Biochemist: What surface does this nanobody cover on its target, a PqqD family protein from a Methanophagales archaeon?

Target: MAEVINKKGELAKNQDGTVVLVNEKEQAFQADEPIIAIWQMCDGTRTKEDISTIVIEQTSMTTEDAEKLVSDIIGKLKEVELVT

Starting nanobody: QVQLQESGGGLVQPGGSLRLSCAASGFGPRFLTFGWFRQAPGKEREFVAASSWSGRRTNYADSVKGRFTISTDNAKNTVYLQMNSLNSGDTAVYYCAALPGLLLDAGTEEEYLYWGQGTQVTVSS

Structure prediction before any mutation:
Amino acid sequence: MAEVINKKGELAKNQDGTVVLVNEKEQAFQADEPIIAIWQMCDGTRTKEDISTIVIEQTSMTTEDAEKLVSDIIGKLKEVELVT
Amino acid sequence: QVQLQESGGGLVQPGGSLRLSCAASGFGPRFLTFGWFRQAPGKEREFVAASSWSGRRTNYADSVKGRFTISTDNAKNTVYLQMNSLNSGDTAVYYCAALPGLLLDAGTEEEYLYWGQGTQVTVSS
């Protein structure tokens, strides 16, 4: 049974232009564009597989590379409580 | 961080055409949504068009549909805005913008994180 992924926290931009994701414990994590893009797709309607399909379609990555990237990023986001 | 540089603005007669370019540099452009916004004197900046990096998803403001085309050249990391059938209402500073995202869910300028300096387009009779 595939579970959908729900993002938590907020995106913020520091005065120096640095972009961070802030979890509900007010801990800030610097994030690059792939992390932010995947985090934004976690809207409670998409599984990890759904997200991987979008990444393949929109970035032209191989299936293998996209699935690894998405899995790694989702895992990191779970560790820092930016998704459930 | 992503940096954006517009070019191609200028003076054009009504009914004419102009092509704007936006060169993107920095890491990860394939994970970006690109947008064009414009601001006429004394008005708020408004959405014009957006495209995913792949070009497979696009969106246009109603006022430009059928006249403007957004496109991408991924080898050059460049986004274009082809503007046809220009009229005086199109006179504005045009801004290239980008945000991390693969879905064109919104054209709201608050969602865009990276902005170019703008290029002036003037349509005069």

Structural biologist: Mostly a helical face, with target E33 to M41 on one side and I54 to T59 on the other, plus strand residues L11, K13 and V19. Numbering is sequential along each chain, with no antibody scheme. All structures and binding effects here are computed, not measured.

Biochemist: In the binder, F31 of CDR1 lies against target E33, P34, A37, V55, T59 and L69, and S54 of CDR2 hydrogen-bonds to Q58. Will F31N with S54T strengthen binding?

Structural biologist: No, predicted binding is far weaker, and no reliable pose emerges. Polar asparagine probably suits that largely nonpolar patch poorly, though S54T may contribute.

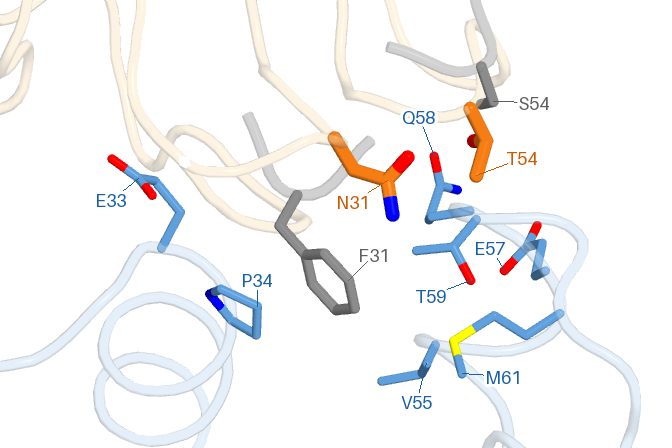
F31N and S54T laid onto the parent's pose near target E33, V55 and Q58, with old side chains gray, new ones orange and target residues blue. Throughout, dashed lines are the polar contacts of just the one model drawn; only those that persist from model to model count as bonds in the text.

Biochemist: In CDR1, G28 grazes target E33 and P29 makes no lasting contact. Could G28T with P29S boost binding?

Structural biologist: Yes, a gain is predicted, and this becomes the parent, the design that subsequent variants build on. T28 skims E33 and P34, and binder R56 now rests against target E57. Replacing glycine and proline may reshape the loop, but neither substitution can be credited alone.

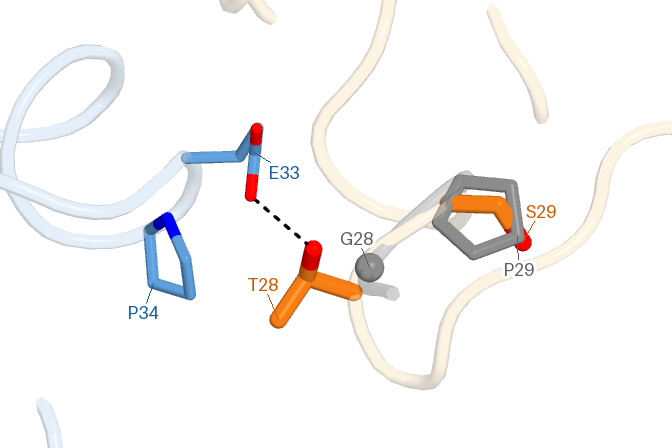
G28T and P29S near target E33 and P34.

Biochemist: Binder L32 leans on target E33. Is L32I better or worse than the parent?

Structural biologist: Neither; the prediction is about level, so the parent stays. Isoleucine keeps that contact. Binder T28 and S29 gain hydrogen bonds to E33, perhaps offset by contacts lost elsewhere.

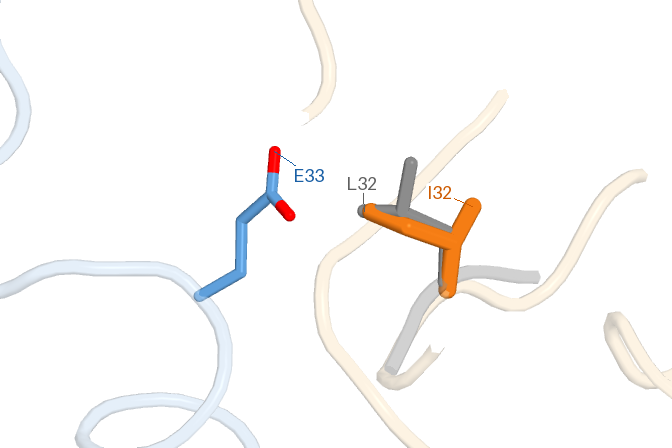
L32I beside target E33.

Biochemist: P100 in CDR3 sits against target E33, I36 and A37. Is binding lower or higher after P100L?

Structural biologist: Much lower, as modelled. Leucine loses A37, and binder L103 leaves target M41 and I54. Proline's compact, rigid ring may position the loop.

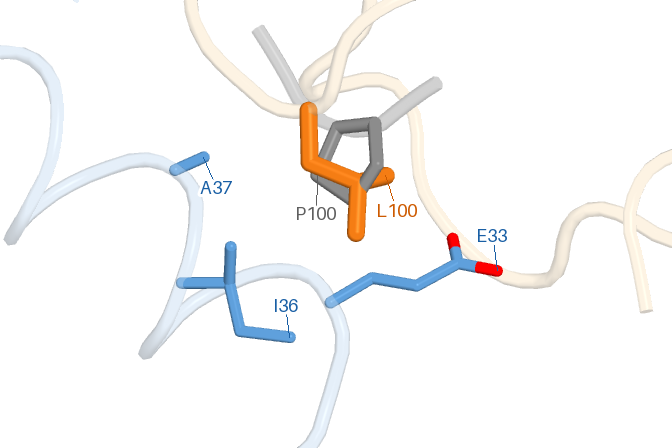
P100L with target E33, I36 and A37.

Biochemist: Binder L113 touches target V19, and its backbone hydrogen-bonds to K13. Will L113Q, combined with P100Y at that same proline, tighten binding?

Structural biologist: No, it is predicted to be far weaker. Y100 reaches V19 but loses A37, while Q113 touches L11 and gives up both earlier contacts. Either substitution could be responsible.

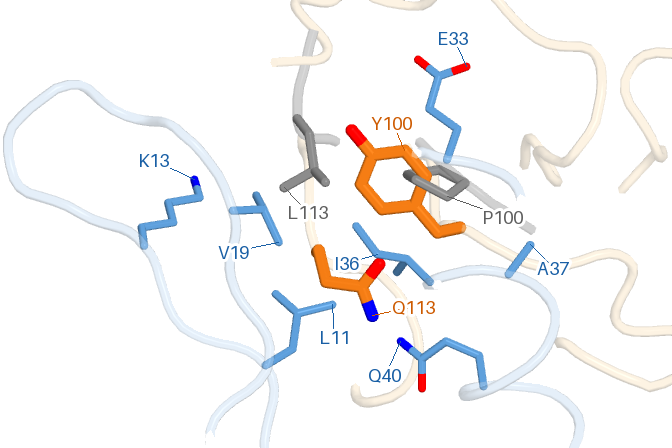
P100Y and L113Q with target L11, K13, V19, E33 and I36.

Biochemist: In CDR2, W53 rests on target T59 and R57 brushes target E57 and Q58. Could W53L with R57Y help?

Structural biologist: No, a large drop is expected. Y57 lies against Q58, but L53 misses T59, and binder R56 trades its hydrogen bond to the E57 backbone for a salt bridge. Losing the broad ring or the positive charge may matter.

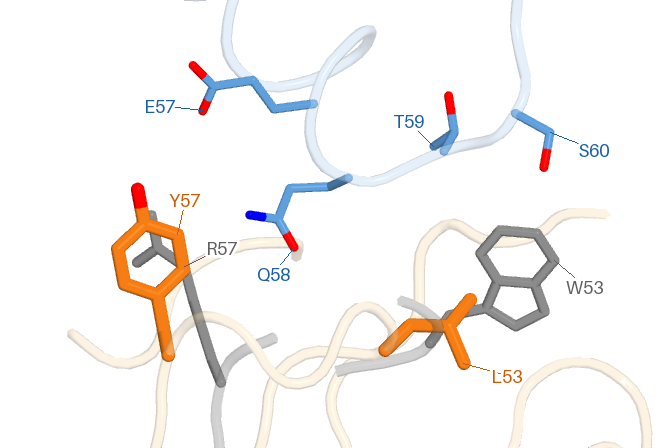
W53L and R57Y near target E57, Q58 and T59.

Biochemist: G107 in CDR3 has no persistent target contact. Would G107V bind better or worse?

Structural biologist: About the same, by prediction, so it isn't kept. Valine also stays clear of the target, which probably explains the tolerance.

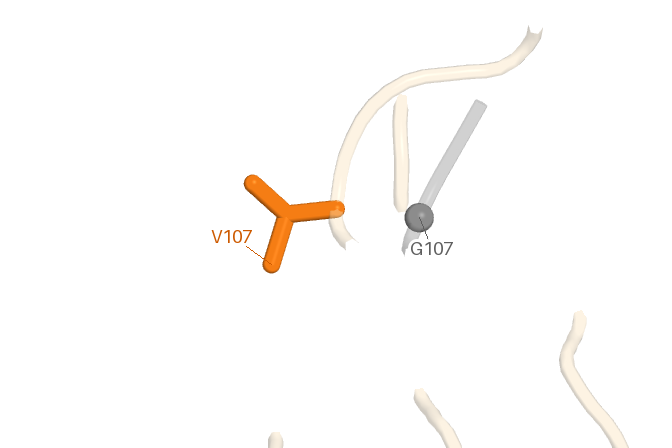
G107V, with no target residue close enough to draw.

Biochemist: Y114 in CDR3 touches and hydrogen-bonds to target E33. Does Y114K lower or raise affinity?

Structural biologist: It lowers predicted affinity. Despite its complementary charge, lysine makes no stable contact. The stiffer ring probably holds against the glutamate better.

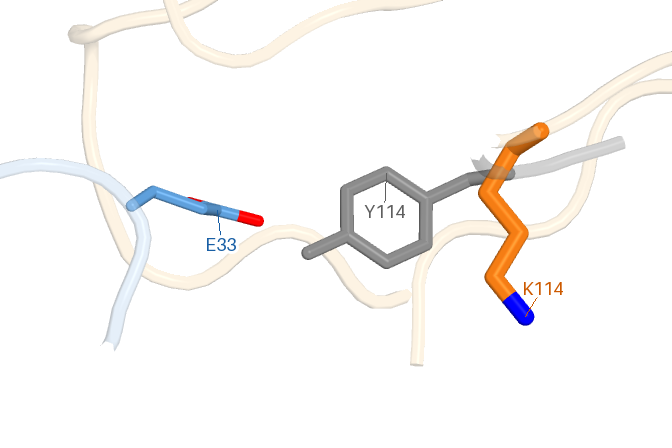
Y114K near target E33.

Biochemist: Binder R56 lies along target E57 and hydrogen-bonds to its backbone, while W53 touches T59. Will W53G with R56E engage the target more strongly?

Structural biologist: No, less strongly in the model. Both positions lose contact, and binder S52 loses its hydrogen bond to Q58. Repulsion between glutamates is plausible, but so is a cost from removing the ring.

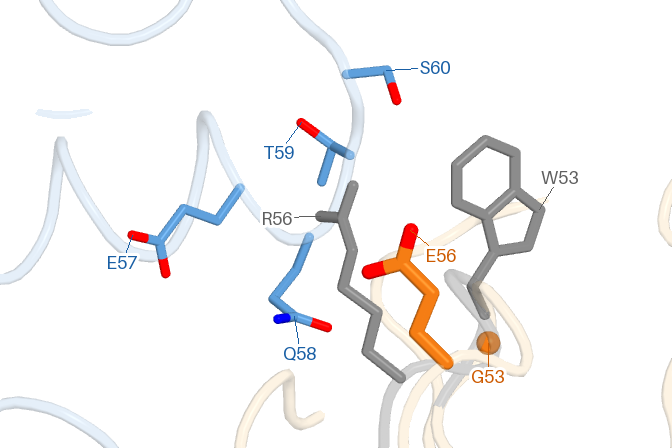
W53G and R56E near target E57, Q58 and T59.

Biochemist: S52 in CDR2 hydrogen-bonds to target Q58, and P100 meets E33, I36 and A37. Could S52I with P100K improve binding?

Structural biologist: No, the prediction is far worse, with no dependable pose. Isoleucine lacks the hydroxyl and lysine replaces the rigid ring; either might be disruptive.

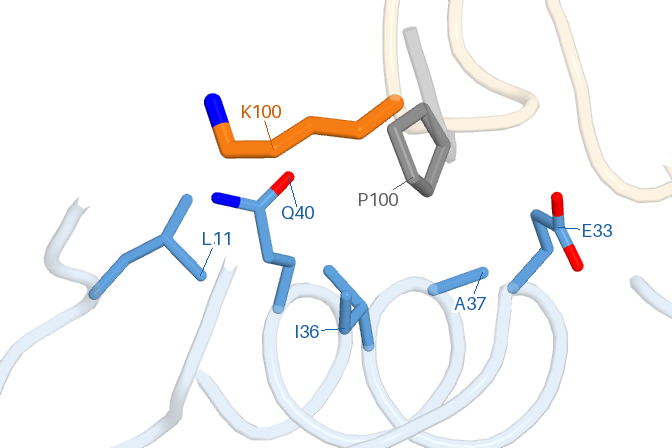
P100K near target E33, I36 and A37.

Biochemist: Binder R57 only brushes target E57 and Q58. Is R57A alone better or worse?

Structural biologist: Worse; predicted binding drops. Alanine touches Q58, but binder S52 loses its hydrogen bond there. Arginine may support CDR2 through attraction to target E57, its salt-bridge partner in the starting design.

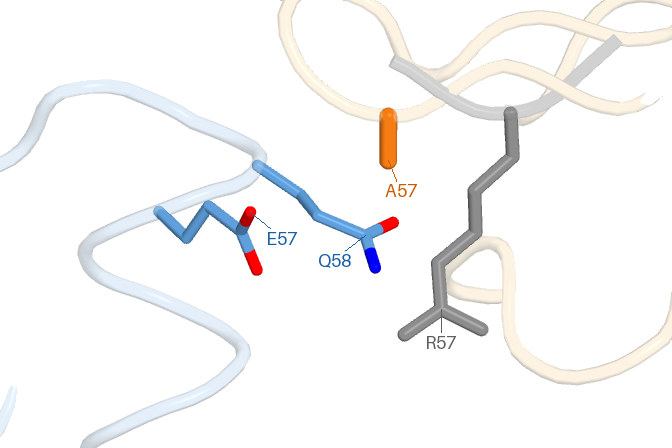
R57A beside target E57 and Q58.

Biochemist: R30 in CDR1 lies on target T59 and hydrogen-bonds to its backbone. Is binding lower or higher with R30Y?

Structural biologist: Lower, as computed. Tyrosine merely skims Q58 and T59, and the hydrogen bond disappears. Arginine's flexible reach probably suits this helix end.

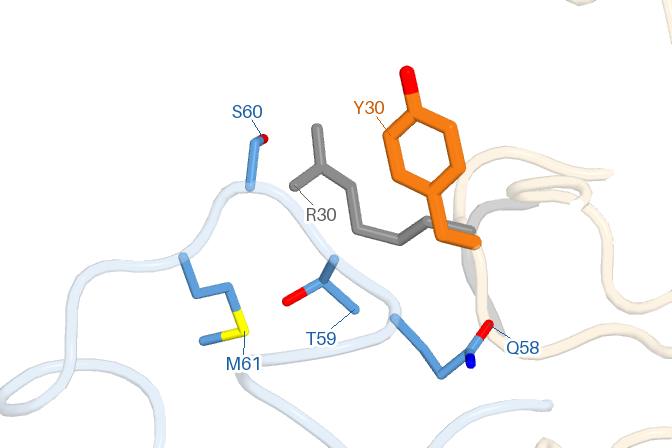
R30Y near target Q58 and T59.

Biochemist: Binder F31 spans target E33, P34, A37, T59 and L69 in this parent. Will F31M strengthen the grip?

Structural biologist: No, modelled binding is far weaker. Methionine keeps P34 and A37 and reaches I38 and V55, but loses the rest, and binder R30 loses its hydrogen bond to T59. Hydrophobicity seems insufficient without the ring's shape.

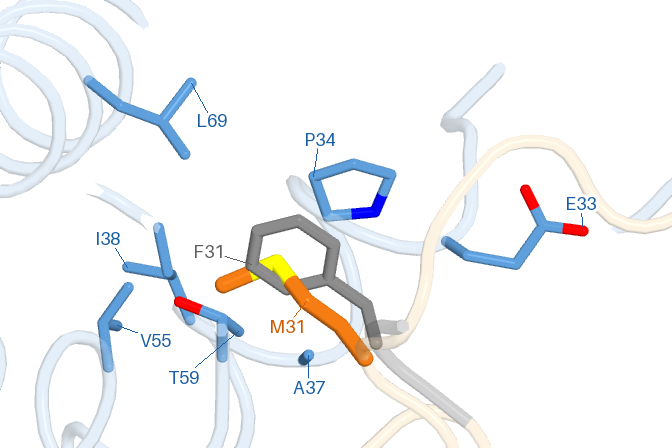
F31M among target P34, A37, I38, V55, T59 and L69.

Biochemist: L104 in CDR3 makes no sustained target contact. Could L104V boost binding?

Structural biologist: Yes, predicted binding improves, making this the parent. Valine doesn't engage the target either, but the backbone of binder L102 now hydrogen-bonds to Q58, and L103 meets R46. Some contacts go, including Y114's hydrogen bond to E33. The benefit is probably indirect, through loop shape.

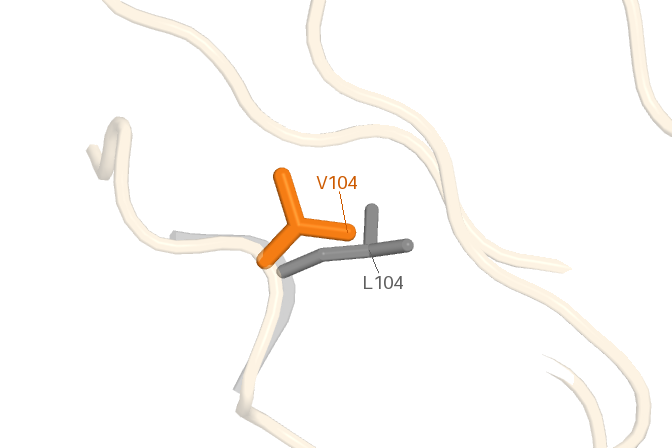
L104V, with no target residue within drawing range.

Biochemist: Binder L103 now nestles against target M41, R46 and I54. Does L103H fare better or worse?

Structural biologist: Far worse, in the prediction. Histidine keeps M41 and touches Q40 but leaves R46 and I54, and L102's new hydrogen bond goes. A polar ring probably fits this greasy spot poorly.

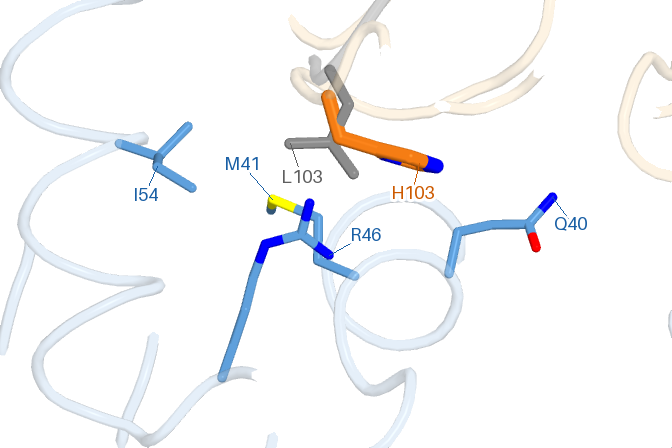
L103H with target Q40, M41, R46 and I54.

Biochemist: Binder L32 still leans on target E33. On this parent, does L32I lower or raise binding?

Structural biologist: It raises predicted binding and is carried forward. Isoleucine keeps E33, and neighbouring F31 gains target I38, perhaps seating better. The same substitution was neutral before L104V, so its effect appears to depend on context.

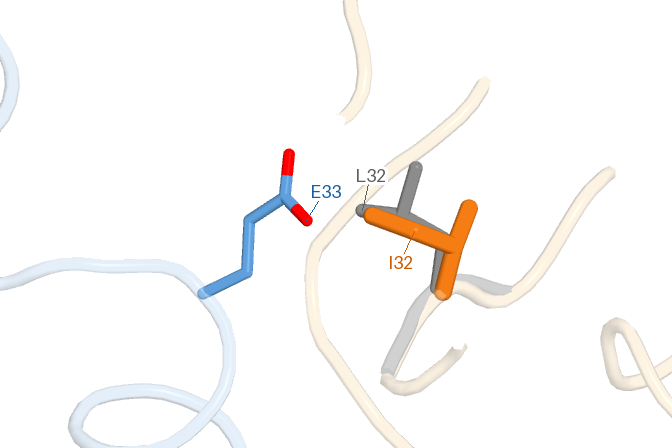
L32I next to target E33.

Biochemist: L99 in CDR3 only grazes target Q40. Will L99H give stronger engagement?

Structural biologist: No, far weaker is the prediction. Histidine still grazes Q40, but binder L102 loses its hydrogen bond to Q58 and L103 leaves R46. Leucine may support the loop from within.

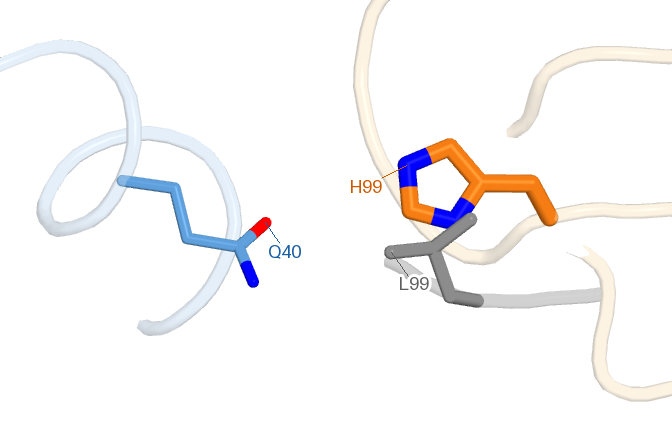
L99H near target Q40.

Biochemist: Could L99Y, at that same light contact with Q40, improve binding?

Structural biologist: No, it is expected to reduce binding, though less severely. Tyrosine also just skims Q40, and L102's hydrogen bond is again lost. Both rings probably disturb CDR3.

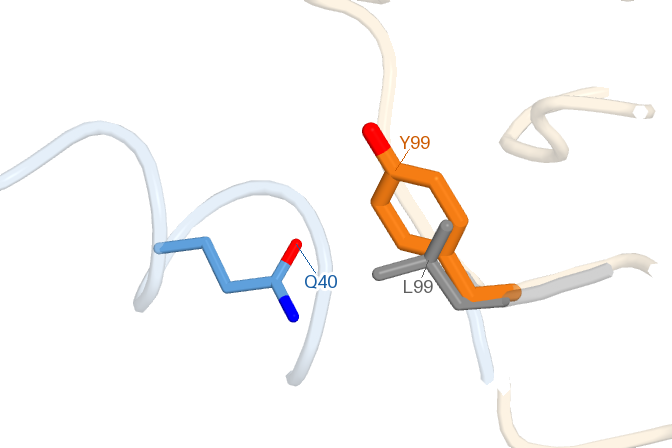
L99Y near target Q40.

Biochemist: Which design comes out best?

Structural biologist: The one carrying G28T, P29S, L32I and L104V. It is predicted to bind far better than the starting nanobody, with a confidently modelled interface.

Final nanobody: QVQLQESGGGLVQPGGSLRLSCAASGFTSRFITFGWFRQAPGKEREFVAASSWSGRRTNYADSVKGRFTISTDNAKNTVYLQMNSLNSGDTAVYYCAALPGLLVDAGTEEEYLYWGQGTQVTVSS

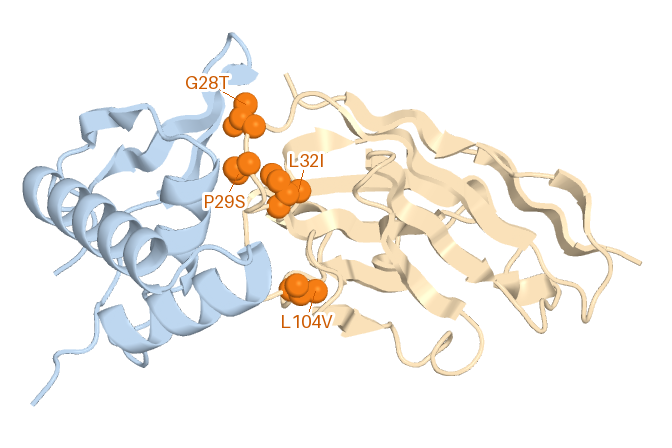
The final complex, with the target pale blue, the binder pale orange and the substituted side chains as orange spheres.

Biochemist: So what does this target want from a binder?

Structural biologist: The predictions favor an aromatic ring at binder 31 between the target's helices, proline at 100 against E33 and I36, and leucine at 103 against M41 and R46. Around target E57 to T59, they favor arginines at binder 30 and 57. Serines 52 and 54 and R56 supply hydrogen bonds there, though these were never varied alone; L102 adds packing, and L113 reaches the strands.

Near target E33, the favored set is T28 and S29, both hydrogen-bonded to it in the final model, along with I32 and Y114. Aliphatic L99 and V104 seem to help by shaping CDR3.

The predictions argue against losing the ring at 31, enlarging 100, placing polar rings at 99 or 103, and adding lysine at 114 merely to match a charge. The gains come from modest changes beside the main contacts, with those contacting residues left in place.